Client: What is the starting design, and how does it sit on its target, a tetratricopeptide repeat protein from Methanoregula sp.?

Target sequence: MTQIIKNGGIPLEAQYMYHHALYLSMLGRKEEALNDFQRAIVIAPRFCEALNAMGNCLDELERYDEAVRKFDKLIEIDPNHTEARIKRETILKKISFSGKAPADPVKRHRIS

Starting design: PSQREKEINMGIFLLKFRLSNFASVMTEEEKEKAEELKEKLEEFAKNPEEVPEEELKKVLDENAELHEKIIDKLLELIQ

Modelled complex:
Amino acid sequence: MTQIIKNGGIPLEAQYMYHHALYLSMLGRKEEALNDFQRAIVIAPRFCEALNAMGNCLDELERYDEAVRKFDKLIEIDPNHTEARIKRETILKKISFSGKAPADPVKRHRIS
Amino acid sequence: PSQREKEINMGIFLLKFRLSNFASVMTEEEKEKAEELKEKLEEFAKNPEEVPEEELKKVLDENAELHEKIIDKLLELIQ
Repeated sequence: MTQIIKNGGIPLEAQYMYHHALYLSMLGRKEEALNDFQRAIVIAPRFCEALNAMGNCLDELERYDEAVRKFDKLIEIDPNHTEARIKRETILKKISFSGKAPADPVKRHRIS
Repeated sequence: PSQREKEINMGIFLLKFRLSNFASVMTEEEKEKAEELKEKLEEFAKNPEEVPEEELKKVLDENAELHEKIIDKLLELIQ
């Protein structure tokens, strides 16, 4: 059975880069992890697990616009990817609350 | 499993994956280093919580650097 992705086979090189990125992320080296996720995606542009992991990593780094773009690409490839749709919606809510959250009173104390 | 166990096990997985699939792009020195790192991690796995933190970090970081070298070689082959 395909053990890698739901949409087809992924080259071993891309799989290796993906797993190395997961390893780096586990060690807390998230920016390096993103580099390796990107390398995997360059080799295999339809690697949905790598897109998903990259989106999660970006979300953890609070790089919300980039995270949404990775989940958008995943959904374009697999329109029925329920988890990606949920994660995208959750992140969009984070962006919306950030723009309208009460944190503005603190910003008003800083004269810009 | 503990965070240490997860780190050790993932490191071993990556070393096995690489040795099984990409030995042809590795020098003999790199193969020897990979086997050395695998043996160290397997020894750590026997008693993960007894391993000094700085020793564990050193081996995990060396493993990451070795994998980056192989990624660079794979990228050259793909071009």

Consultant: It is a 79-residue minibinder that lays helices 1 and 3 against a helical face of the target. From helix 1, binder residues M10, F13, L14, F17 and F22 cover a strip running from target M26 past Y23, H19 and Y16 to L12. From helix 3, binder N63 hydrogen-bonds to target Y23 and H67 to target Y16, while binder D61 forms a salt bridge with target R29. All structures and outcomes here are computed predictions, untested by experiment.

Client: Where do the predictions put the binder replacement E7→M: stronger, weaker or no change?

Consultant: Stronger, and this design becomes the baseline. Position 7, in helix 1, lies against target M26 and L27 before and after. Methionine plausibly suits those nonpolar neighbors better than a charged glutamate does, though the contacts themselves show no difference.

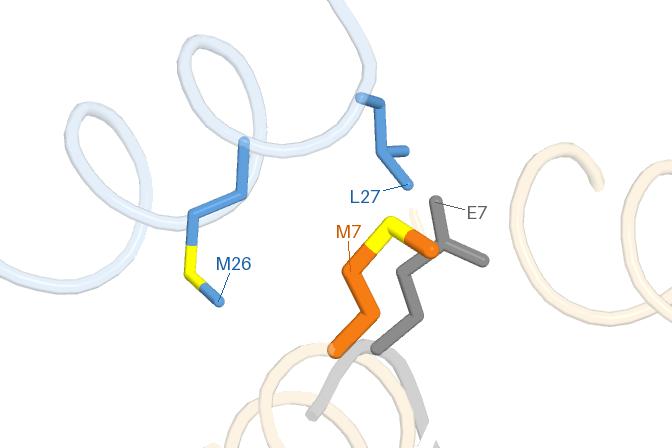
E7→M beside target M26 and L27, with the old side chain gray, the new one orange and target residues blue. Each close-up shows one of several predicted models, with close polar atoms joined by dashes; some don't hold up in repeat predictions, and the text doesn't count them.

Client: Would L75→Q make a stronger or a weaker candidate?

Consultant: Neither; it is predicted to be equivalent. In helix 3, leucine rests on target M17 and R39. Glutamine gives up M17 but hydrogen-bonds to R39, and binder D72 gains a salt bridge to that arginine. The polar gains may offset the lost packing. L75 stays.

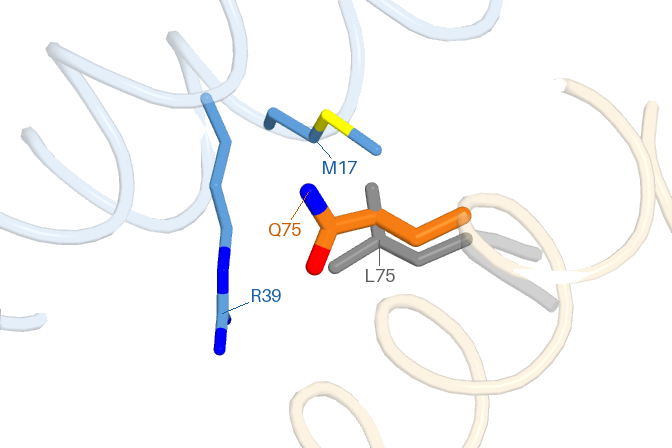
L75→Q with target M17 and R39.

Client: Is the binder worse than the baseline after I71→L?

Consultant: Yes, it is predicted to bind worse. Isoleucine, in helix 3, reaches target Y16, M17, H20 and R39, while leucine keeps only Y16 and M17. The two are equally large and nonpolar, so the position of the branch probably decides the fit. I71 stays.

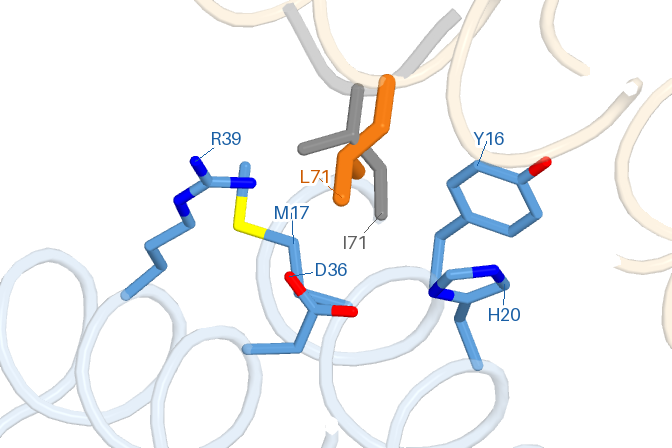
I71→L amid target Y16, M17, H20, D36 and R39.

Client: Sort R18→T for me: stronger, weaker or no change?

Consultant: Stronger in the model, so T18 joins M7 in the baseline. The long arginine in helix 1 only grazes target Y16, whereas threonine sits against it and adds a hydrogen bond. A short side chain with a hydroxyl seems well matched to this tyrosine. Elsewhere, binder F17 gains contact with target H19, and D72 pairs with target R39 while I71 loses touch with it.

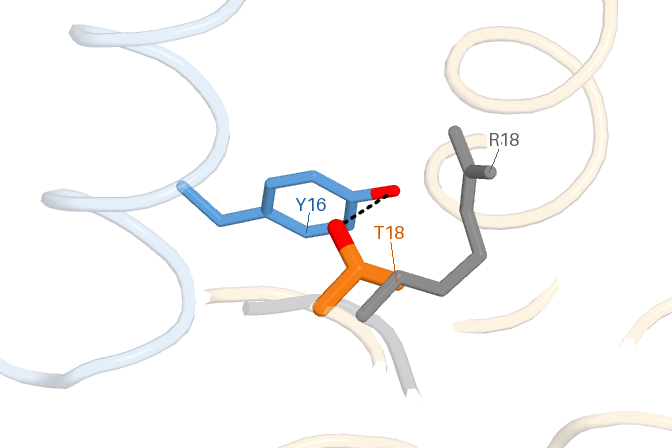
R18→T next to target Y16.

Client: Is the I78→V design a stronger or a weaker prospect?

Consultant: Neither, going by the predictions. Near the end of helix 3, isoleucine touches target E13, and the shorter valine makes no lasting contact. That peripheral contact apparently contributes little. The baseline keeps I78.

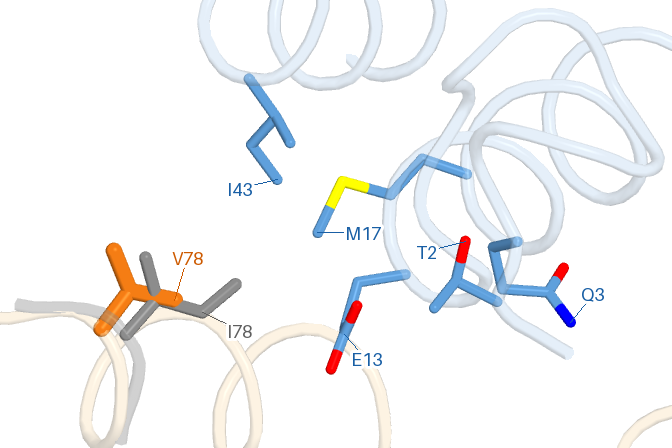
I78→V with target T2, Q3, E13, M17 and I43.

Client: Does M7→E leave us with a worse binder than the baseline?

Consultant: No, predicted binding is about the same. Glutamate lies against target M26 and L27 just as methionine does, and binder K6 settles onto M26. Methionine's earlier advantage does not reappear with T18 present, and the contacts don't say why. M7 stays, but it looks dispensable.

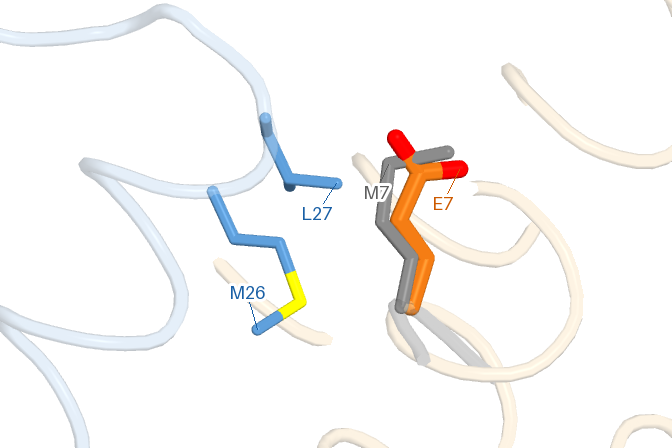
M7→E beside target M26 and L27.

Client: Which bin does E68→S fall into: stronger, weaker or no change?

Consultant: No change is predicted. This helix 3 glutamate forms a salt bridge with target R39 but also lies near the negative target D36. Serine drops both and just brushes target H20, so the lost attraction and repulsion may cancel. Binder E65 picks up a similar mixture, pairing with target R29 while nearing target E32. E68 stays.

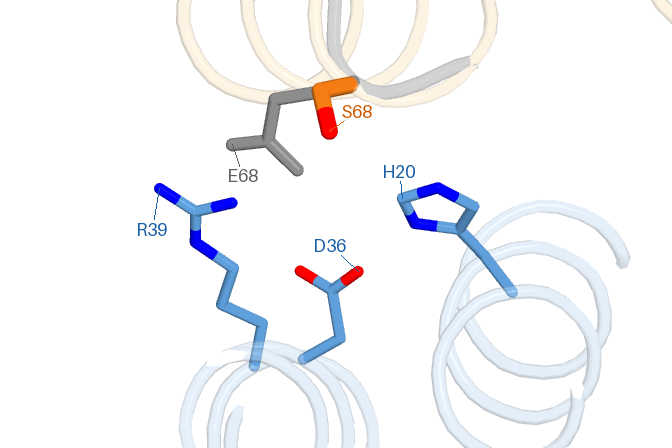
E68→S with target H20, D36 and R39.

Client: Would E68→Q be stronger or weaker?

Consultant: Neither; the model again finds it equivalent. Glutamine trades the charge interactions for packing against target H20. Binder E65 behaves as in the serine design, and D72 loses its bridge to target R39. Position 68 seems not to need a charge, though the baseline keeps it.

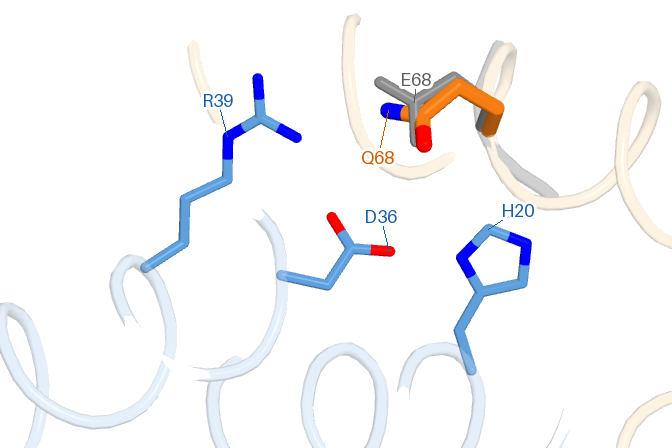
E68→Q with target H20, D36 and R39.

Client: Is binding worse after I70→V?

Consultant: No, it is expected to be about the same. Both branched side chains rest on target Y16 from helix 3, so isoleucine's extra carbon appears unnecessary. Binder E68 also shifts from target D36 and R39 toward target E32. I70 is retained.

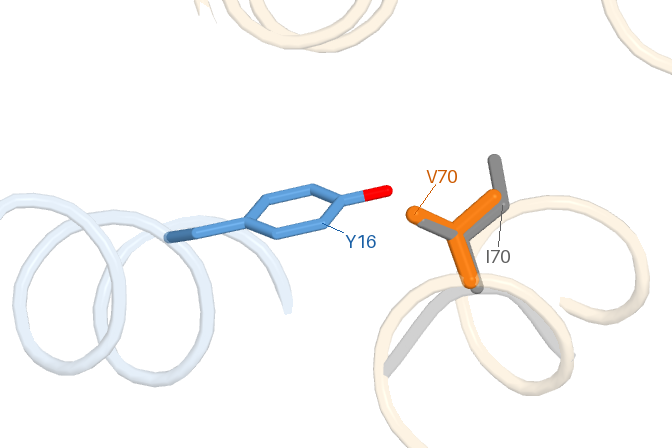
I70→V against target Y16.

Client: How would you class G11→Q: stronger, weaker or no change?

Consultant: Much weaker, by prediction. Glycine in helix 1 hardly meets target Y23. Glutamine presses against it, but binder L14 loses Y23, M10 loses target H19, and M7 loses target L27. The added side chain probably props the helix away from the surface. G11 stays.

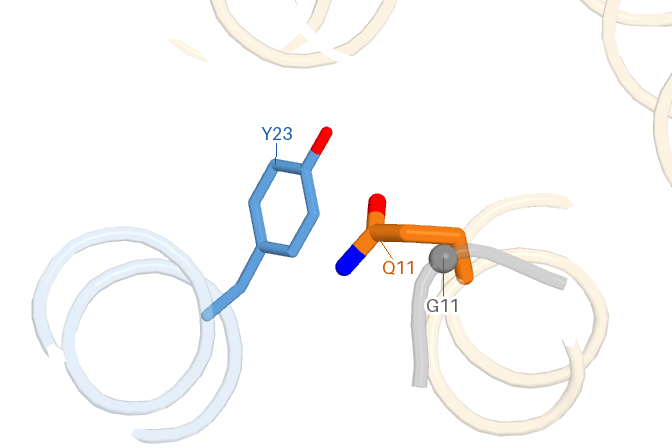
G11→Q beside target Y23.

Client: Would N63→Y give a stronger or a weaker candidate?

Consultant: A far weaker one, the model suggests. Asparagine in helix 3 packs against target Y23 and hydrogen-bonds to it. Tyrosine touches Y23 and H20 but loses the bond. Although binder I71 regains target R39, M10 comes off target M26, and F17 off target Q15 and H19. The ring may be too bulky to let helix 1 seat properly. N63 stays.

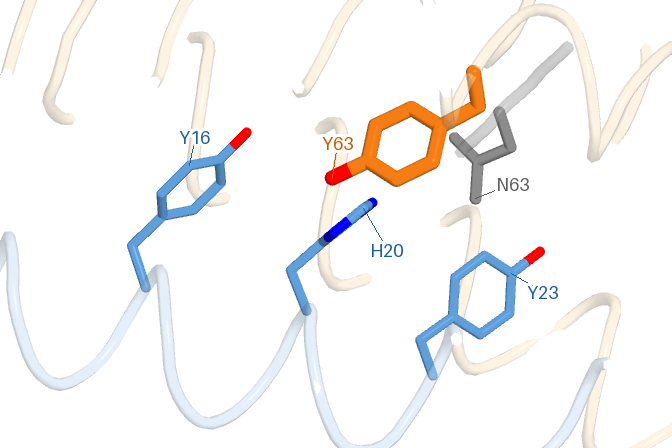
N63→Y with target Y16, H20 and Y23.

Client: Is the F17→W design a worse binder than the baseline?

Consultant: No, it is modelled as binding about equally well. From helix 1, phenylalanine covers target Q15, Y16 and H19, and tryptophan adds target L12. There seems to be room for a larger ring but no clear reward, so F17 remains.

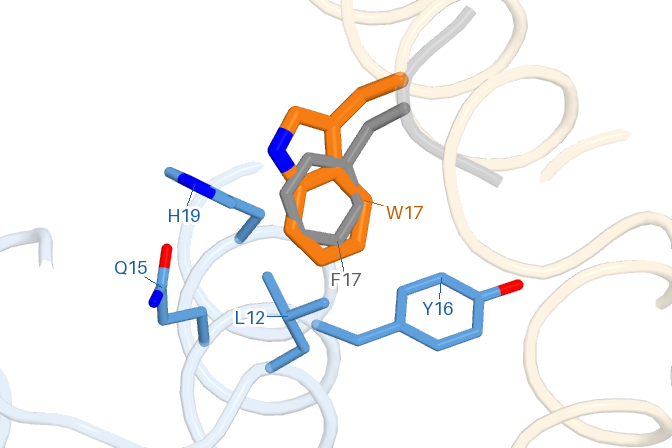
F17→W with target L12, Q15, Y16 and H19.

Client: Where does D72→G belong: stronger, weaker or no change?

Consultant: No change, as computed. Glycine removes the salt bridge from this helix 3 position to target R39, and binder L74 loses touch with target E13. The bridge apparently adds little, as is common for charge pairs that compete with water. D72 is kept.

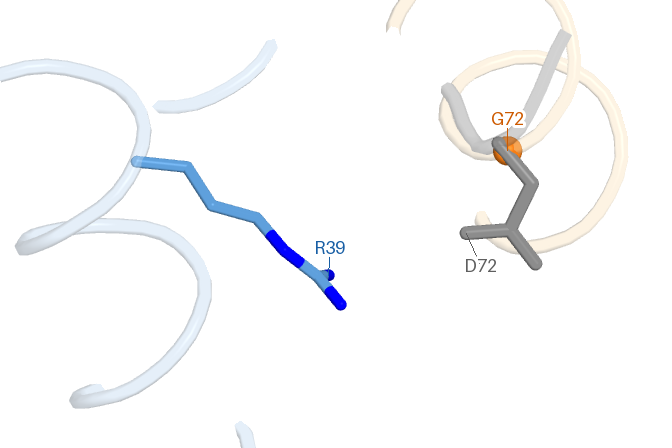
D72→G near target R39.

Client: Would G11→M be a stronger or a weaker candidate?

Consultant: Far weaker, the predictions say. Methionine lies against target Y23, which glycine only skims, but binder L14 loses Y23, and both M10 and F17 lose target H19. A new salt bridge between binder E68 and target R29 doesn't compensate. Polar glutamine and nonpolar methionine fare alike, which points to size as the problem. G11 stays.

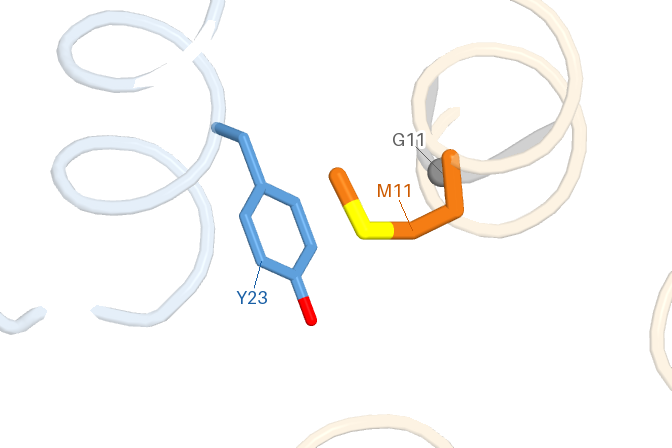
G11→M beside target Y23.

Client: Does the binder fall below the baseline with I78→L?

Consultant: No, predicted binding is about level. Leucine keeps isoleucine's contact with target E13 and also reaches target I43. As with valine, changing the contacts at this end of helix 3 seems to matter little. I78 remains.

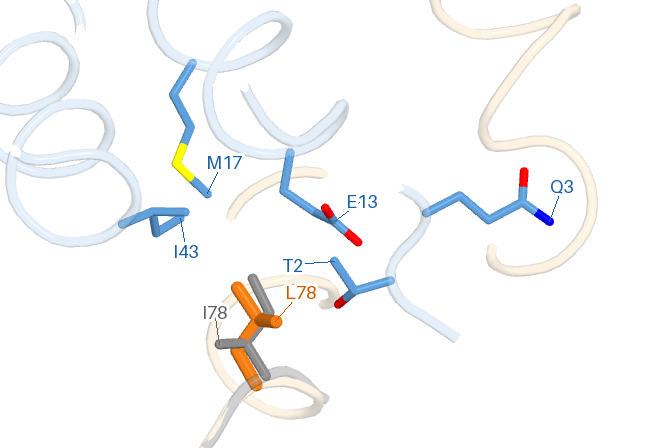
I78→L with target T2, Q3, E13, M17 and I43.

Client: And K6→N: stronger, weaker or no change?

Consultant: No change is expected. Early in helix 1, lysine and asparagine both make only glancing contact with target M26, so neither length nor charge appears important. K6 stays.

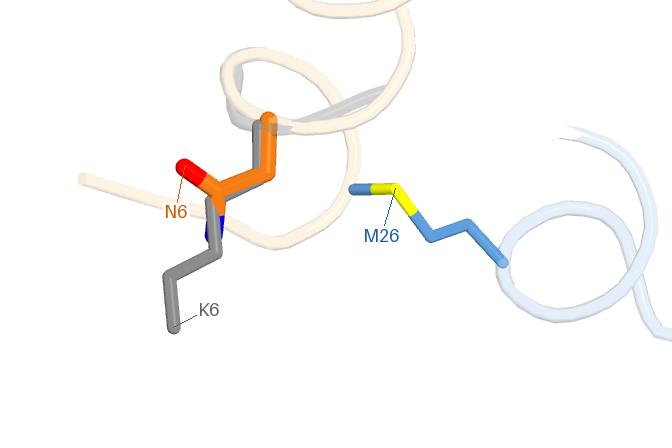
K6→N near target M26.

Client: Which design is best overall?

Consultant: The one carrying E7→M and R18→T. It is predicted to bind far better than the starting design, and its interface is modelled with confidence.

Final design: PSQREKMINMGIFLLKFTLSNFASVMTEEEKEKAEELKEKLEEFAKNPEEVPEEELKKVLDENAELHEKIIDKLLELIQ

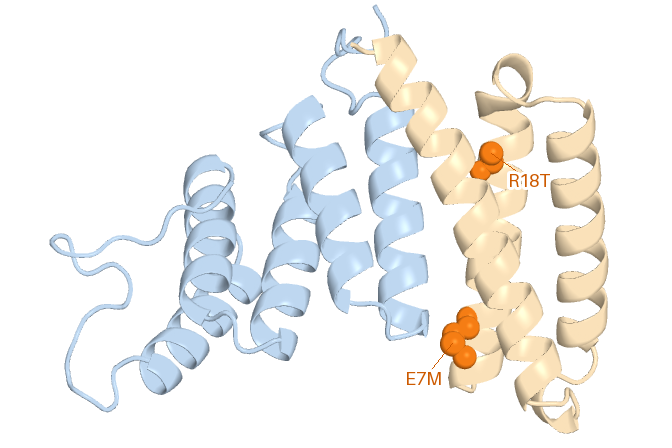
The final complex, with the target pale blue, the binder pale orange, and the side chains changed by E7→M and R18→T as orange spheres.

Client: So what does this target want from a binder?

Consultant: The predictions favor a close fit around target Y16, H19, H20 and Y23. In the modelled interface, nonpolar binder residues M10, F13, L14, F17 and F22 line helix 1, and H67 hydrogen-bonds to target Y16. Of these, only F17 is varied, and either large ring serves.

Beside target Y23, the predictions favor glycine at binder position 11 and a small hydrogen-bonding asparagine at 63. They prefer threonine to arginine at 18, where it bonds to target Y16, and isoleucine to leucine at 71, where it reaches target H20. Methionine at 7 is a reasonable choice, though glutamate does about as well once T18 is present. Positions 6, 68, 70, 72, 75 and 78 tolerate the replacements tried, and no single salt bridge to target R39 looks essential.

Above all, the predictions argue against bulk at 11 and 63, where a larger side chain touches the target but costs helix 1 several of its other contacts.